Interviewer: A phenylalanine stands out at this site on the SnoaL-like protein from Pseudomonadota, in a loop beside a hydrophobic patch of strand. Our binder is an 82-residue minibinder.

The target sequence is MTATIQELWTIYADAWRDVSPEERQRLLDACLVDDVTFTSPDNNDQGIANFIPVLEKFQKTFPGAYFETTDLIVQNNQSLATWAMTDRAGTVLLNGHSYARYGEQGRIVHLAGFWQV

The starting design is MSYKEKVKKFIDEFKSAGGDEEKKKELLESVDALFGDEGNNNPSILSVKLQAKYIYNSHKKGVEGFDKEAALEQLEDIHESL

Computed backbone of the complex, before any changes:
Amino acid sequence: MTATIQELWTIYADAWRDVSPEERQRLLDACLVDDVTFTSPDNNDQGIANFIPVLEKFQKTFPGAYFETTDLIVQNNQSLATWAMTDRAGTVLLNGHSYARYGEQGRIVHLAGFWQV
Amino acid sequence: MSYKEKVKKFIDEFKSAGGDEEKKKELLESVDALFGDEGNNNPSILSVKLQAKYIYNSHKKGVEGFDKEAALEQLEDIHESL
Repeated sequence: MTATIQELWTIYADAWRDVSPEERQRLLDACLVDDVTFTSPDNNDQGIANFIPVLEKFQKTFPGAYFETTDLIVQNNQSLATWAMTDRAGTVLLNGHSYARYGEQGRIVHLAGFWQV
Repeated sequence: MSYKEKVKKFIDEFKSAGGDEEKKKELLESVDALFGDEGNNNPSILSVKLQAKYIYNSHKKGVEGFDKEAALEQLEDIHESL
């Protein structure tokens, strides 16, 4: 069974939500390769195990916040998302962009986030 | 003044404003000027700006369950890392 890039990106965005550790692990395993690389203004690291603390810190910092994808361009096993980091009250705190590259198995192998405050 | 000193000053002023919404708005509006364009290339300063925006908006809207003390603690953690 093969998920589309749109489906994988949705699963990834959901992993940032206030979910249980078990559900977060399940979501990340479904959309990321184990040795995924990720970079952003705040991070430059590798591995799902190293990414989980980043997602946990996001929820500690902004309880109930989430990322709403407002646009997704897909081409050649790559995607460029535009997103709105939104708090639990519906206030957009930050807009940004994320590039993702998808591997031969379909899952995300690299993530790069770009934003300014 | 160093980024660490600027962040400490901002935290202190933000705490001392208490419920003074106009003072907090002025502090938030000044944050870009306080750190300049060079601050945008410093991930800790980006985090300070974002946390300040989050605290201000959550307080202004009266968001139920907003924990101001925890949010200020996150800001202090950023300061300590500088």

How do they meet?

Designer: Every structure and outcome here is a computed prediction, with no experiment behind it. That phenylalanine is the target's F62. From the binder's fourth helix, L50 nestles against it and the target's M85, L93, L94 and V117, while Y54 covers F62 and L93. Farther along, binder K61 hydrogen-bonds to target T91, and binder E64 makes a backbone hydrogen bond with target R88.

Interviewer: What does the binder edit Q51->L do?

Designer: It is predicted to be harmful. Q51 only grazes the target's T61 and F62, yet with leucine the binder has no reliable placement. Perhaps this edge position suits a polar side chain.

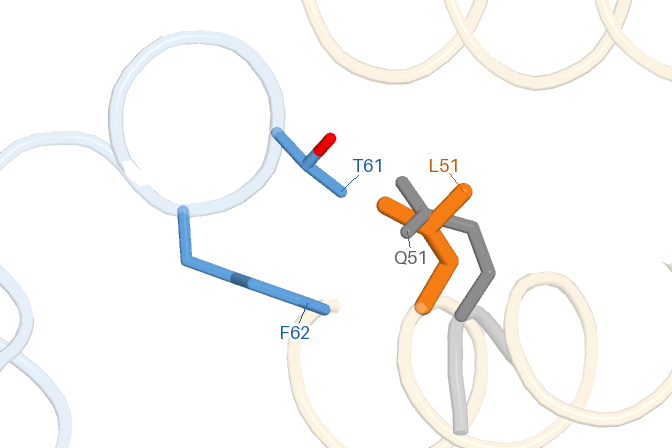
Q51->L near target T61 and F62, with the old side chain gray, the new one orange and target residues blue. In every panel, a dashed line is a polar contact in that particular model; the discussion ignores those that don't recur across predictions.

Interviewer: And L46->S, H59->M and Q74->A together?

Designer: The modelled interface improves, and this variant becomes the running best. S46 still touches target V117, position 59 has no lasting target contact either way, and A74 gives up glutamine's contact with target T61. The contacts don't explain the gain, and no single edit can take the credit.

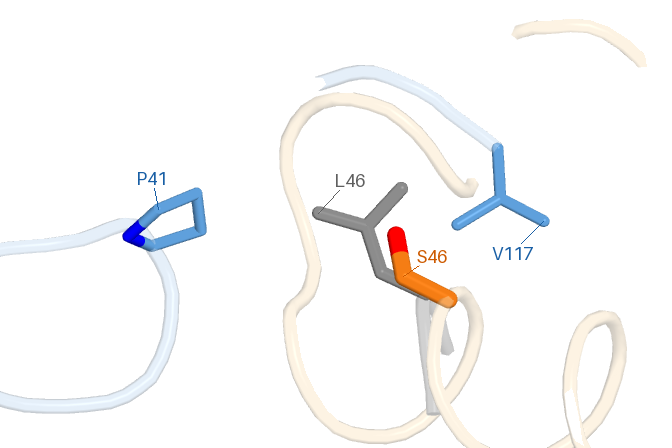
L46->S with target P41 and V117.

Interviewer: With those three carried forward, what about F66->Y?

Designer: That is expected to hurt. Both rings merely brush target R88 from a binder loop, so the contacts leave the hydroxyl's cost unexplained.

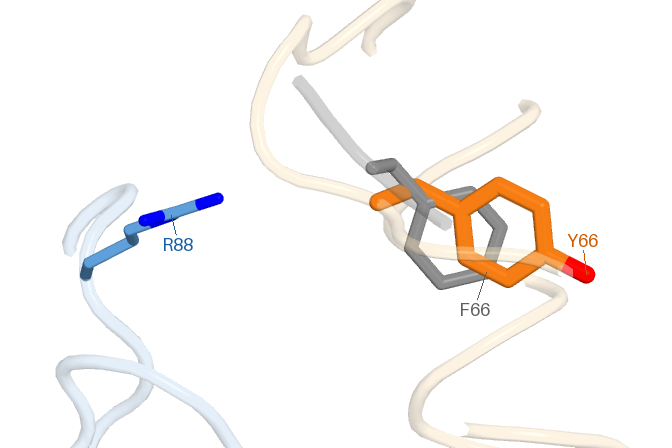
F66->Y beside target R88.

Interviewer: And F66->H?

Designer: Predicted affinity decreases. Histidine makes no consistent target contact, and although binder Q51 settles against target F62, the backbone bond from E64 to target R88 disappears. Both replacements are more polar than phenylalanine, so a nonpolar ring may support this loop better.

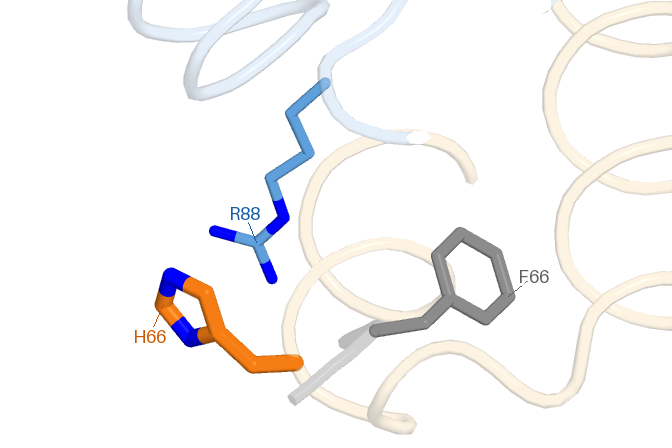
F66->H beside target R88.

Interviewer: What happens with S47->D?

Designer: It is predicted to be harmless but no help, so the running best keeps serine. A faint contact with target D42 becomes a close approach of two negative charges, while binder A74 picks up target T61. Any repulsion seems mild or offset.

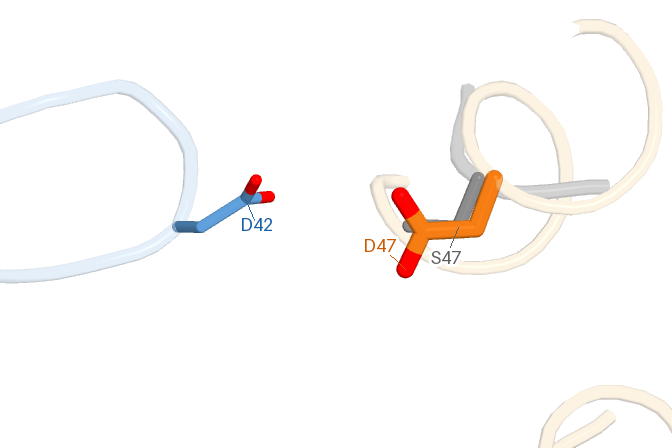
S47->D beside target D42.

Interviewer: How does K61->Y fare?

Designer: It gives a poorer predicted binder. Lysine hydrogen-bonds to target T91, whereas with tyrosine the docking becomes uncertain. A flexible amine probably reaches that threonine more easily than a rigid ring does.

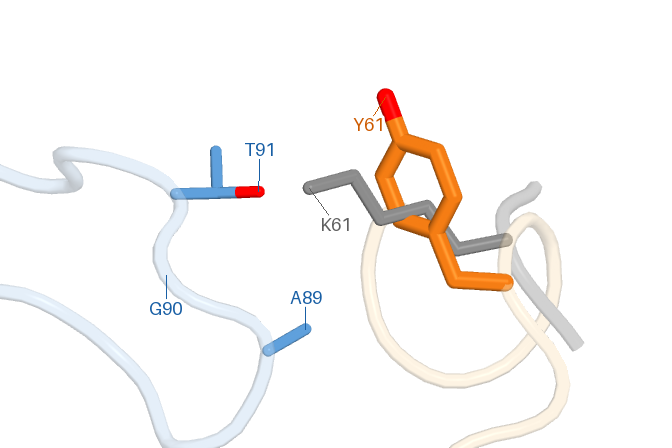
K61->Y with target A89, G90 and T91.

Interviewer: What about Q51->K?

Designer: The modelled interface deteriorates sharply. Glutamine's light contact with target T61 and F62 gives way to a complex with no dependable arrangement. Lysine is polar too, so polarity alone seems insufficient here.

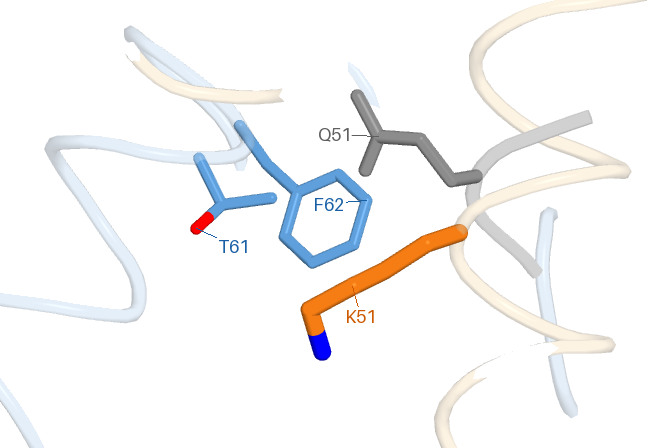
Q51->K near target T61 and F62.

Interviewer: And N57->H?

Designer: This edit is expected to help, and it joins the running best. Both residues rest against target T91. The ring may offer that threonine a broader surface while staying polar, though the contact partner is unchanged.

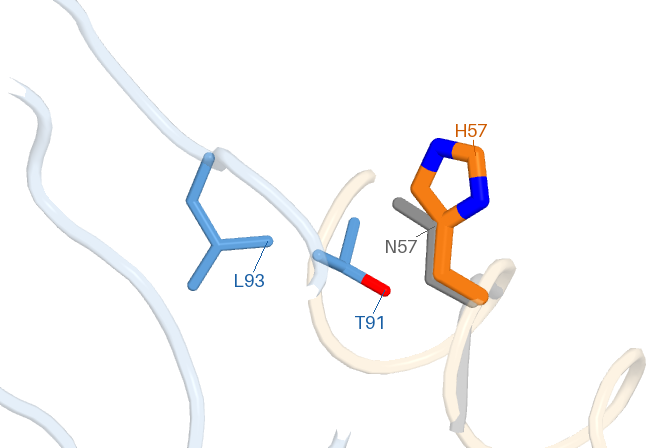
N57->H with target T91 and L93.

Interviewer: With H57 in place, what does Q51->L do?

Designer: Predicted affinity decreases steeply. Leucine presses against target T61 and F62, which glutamine only skims, and binder P43 gains contact with target D42. But S46 loses target V117, and E64 loses its backbone bond to target R88. Tighter local packing may shift the binder away from its other holds.

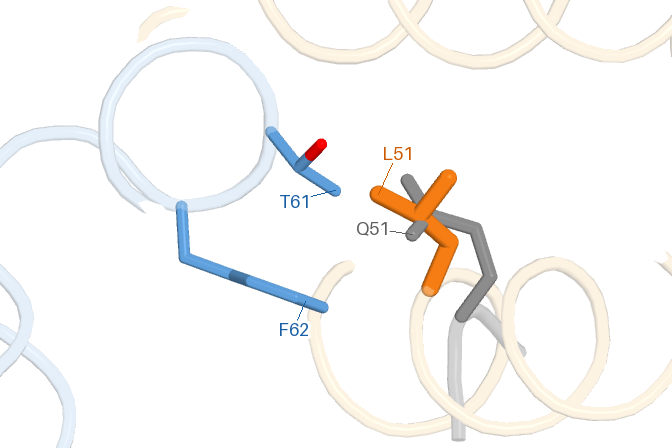
Q51->L near target T61 and F62, in the design carrying H57.

Interviewer: What about combining P43->V, Y54->N and K61->Y?

Designer: That variant is a much poorer predicted binder. Beforehand, P43 lies against target P41, Y54 spans target F62, D87 and L93, and K61 bonds to target T91. Afterwards, no placement is trustworthy. Losing the large ring at 54 could matter, but K61->Y was unfavorable alone, and the blame can't be apportioned.

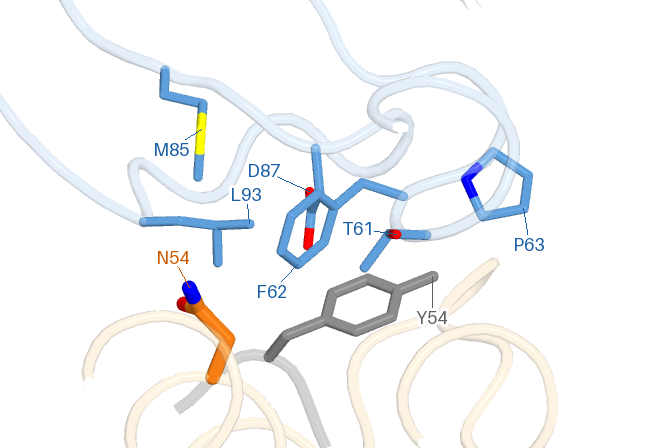
Y54->N with target T61, F62, P63, M85, D87 and L93.

Interviewer: What comes of E64->S?

Designer: It is predicted to be harmful. The backbone hydrogen bond with target R88 fades to a glancing contact, and binder K49 loses target V117. Glutamate may help position the loop, perhaps through attraction to the arginine.

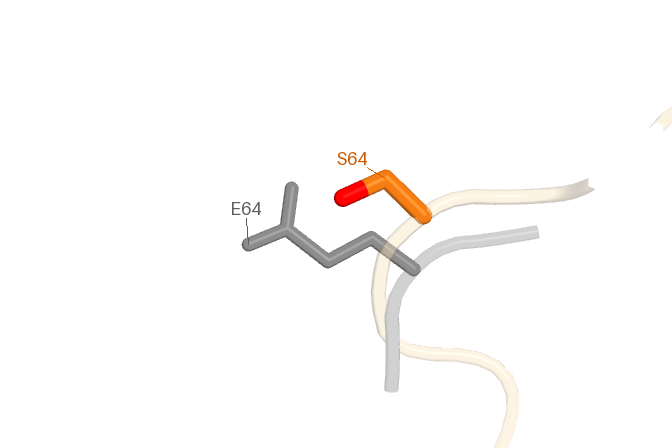
E64->S, with no target residue near enough to be drawn.

Interviewer: And S46->A, Q51->E and E64->D as a set?

Designer: The modelled interface deteriorates. A46 still meets target V117, E51 still skims target T61 and F62, and D64 keeps the backbone bond to target R88. Binder E73 even gains a salt bridge with target K60. These contacts neither account for the decline nor single out an edit.

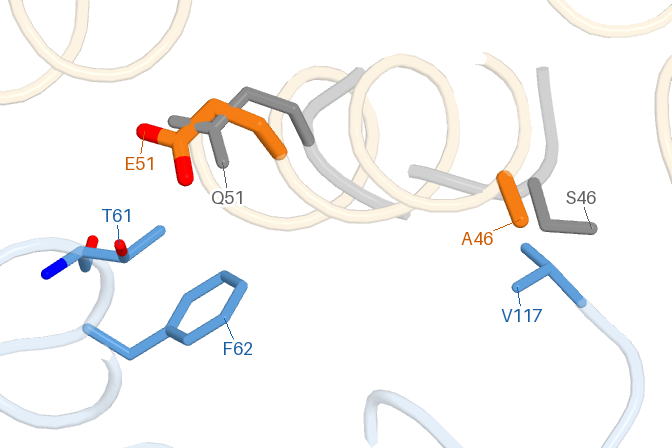
S46->A and Q51->E with target T61, F62 and V117.

Interviewer: What does L34->F do?

Designer: Predicted affinity increases, so F34 enters the running best. This position in the binder's second helix has no stable target contact before or after, and binder K53 actually loses its packing and backbone hydrogen bond with target L93. The contacts don't explain the benefit, which might come from packing within the binder.

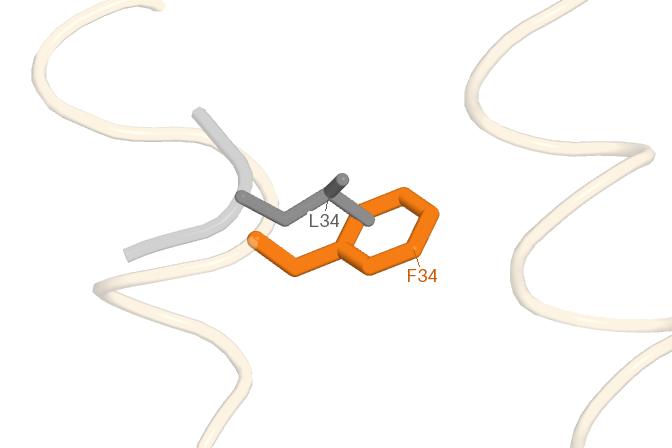
L34->F, with no target residue within drawing range.

Interviewer: From there, how does P43->A fare?

Designer: It is expected to hurt badly. Both residues only brush target P41 and D42, but binder Y54 loses contact with target D87. Proline restricts the backbone, so it may set the start of the binding helix in a way alanine cannot.

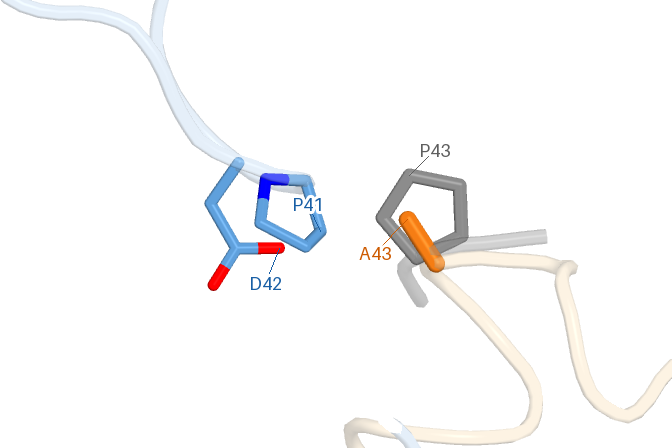
P43->A near target P41 and D42.

Interviewer: What about Q51->M, Y54->H and V63->Y together?

Designer: The modelled interface deteriorates severely. M51 leans more firmly on target T61 and F62, and H54 keeps tyrosine's partners. Y63 retains target A89 and adds a hydrogen bond to T91, while binder E73 pairs with target K60. Against those gains, E64's backbone bond to target R88 is lost. Added contacts need not mean a better predicted fit.

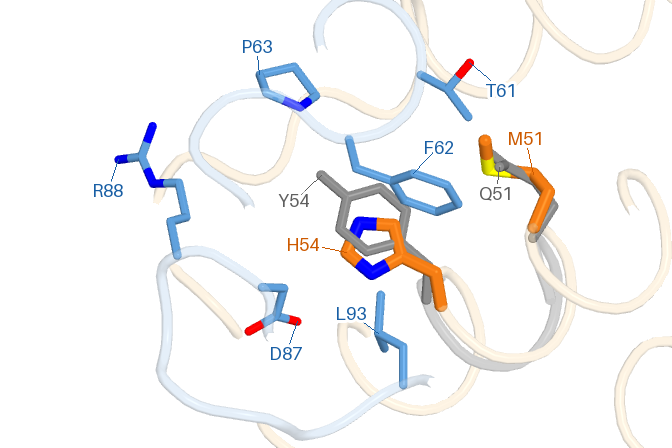
Y54->H and Q51->M with target T61, F62, P63, D87, R88 and L93.

Interviewer: And Q51->M alone?

Designer: By itself it is predicted to be very harmful. Methionine again turns a light touch on target T61 and F62 into close packing, and again E64's bond to target R88 goes. This edit could therefore account for the previous result, and it echoes the trade seen with leucine.

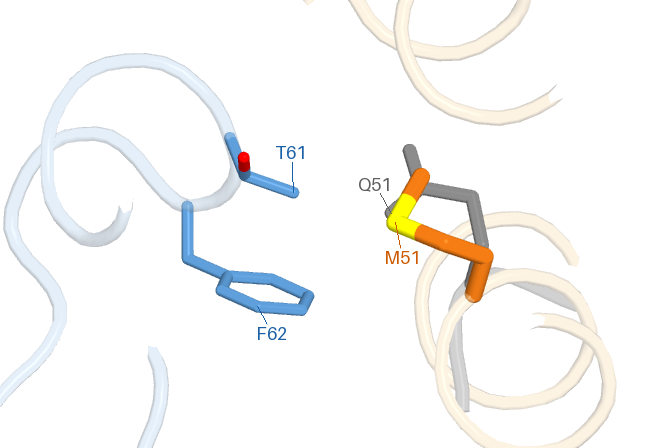
Q51->M near target T61 and F62.

Interviewer: What happens with K61->E?

Designer: The variant is a poorer predicted binder. Lysine's hydrogen bond to target T91 vanishes, and glutamate finds no lasting partner. As with tyrosine, the likely cost is losing a long, flexible hydrogen-bond donor.

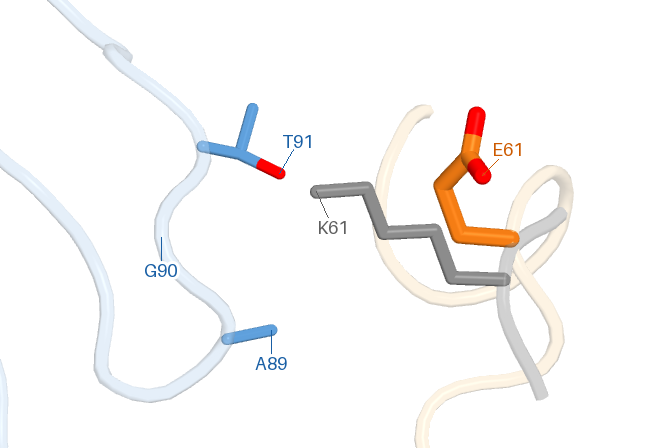
K61->E with target A89, G90 and T91.

Interviewer: Which design is best overall?

Designer: The one carrying L34->F, L46->S, N57->H, H59->M and Q74->A. It is a far better predicted binder than the start, and its interface is modelled with confidence.

Its sequence is MSYKEKVKKFIDEFKSAGGDEEKKKELLESVDAFFGDEGNNNPSISSVKLQAKYIYHSMKKGVEGFDKEAALEALEDIHESL

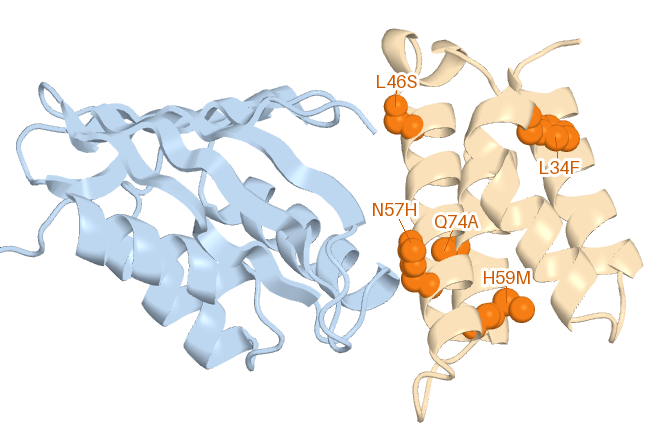
The whole final complex, with the target pale blue, the binder pale orange and side chains that differ from the start as orange spheres.

Interviewer: So what does this target want from a binder?

Designer: The predictions favor a hydrophobic center with polar edges. Binder L50 covers target F62, M85, L93, L94 and V117, and aromatic Y54 spans F62, D87 and L93, though neither was edited alone. Binder S46 and K53 flank target V117. At target T91, the predictions favor histidine at 57 and lysine's amine at 61. In the binder's loop, V63 meets target A89, while E64 and G65 make backbone hydrogen bonds with target R88.

They also favor residues with little or no target contact: F34, P43, F66 and a neutral, polar Q51. The edits they disfavor are leucine, methionine or lysine at 51, alanine at 43, tyrosine or glutamate at 61, serine at 64 and more polar rings at 66. Extra packing near target F62 looks like a poor trade when it costs the backbone bond to R88.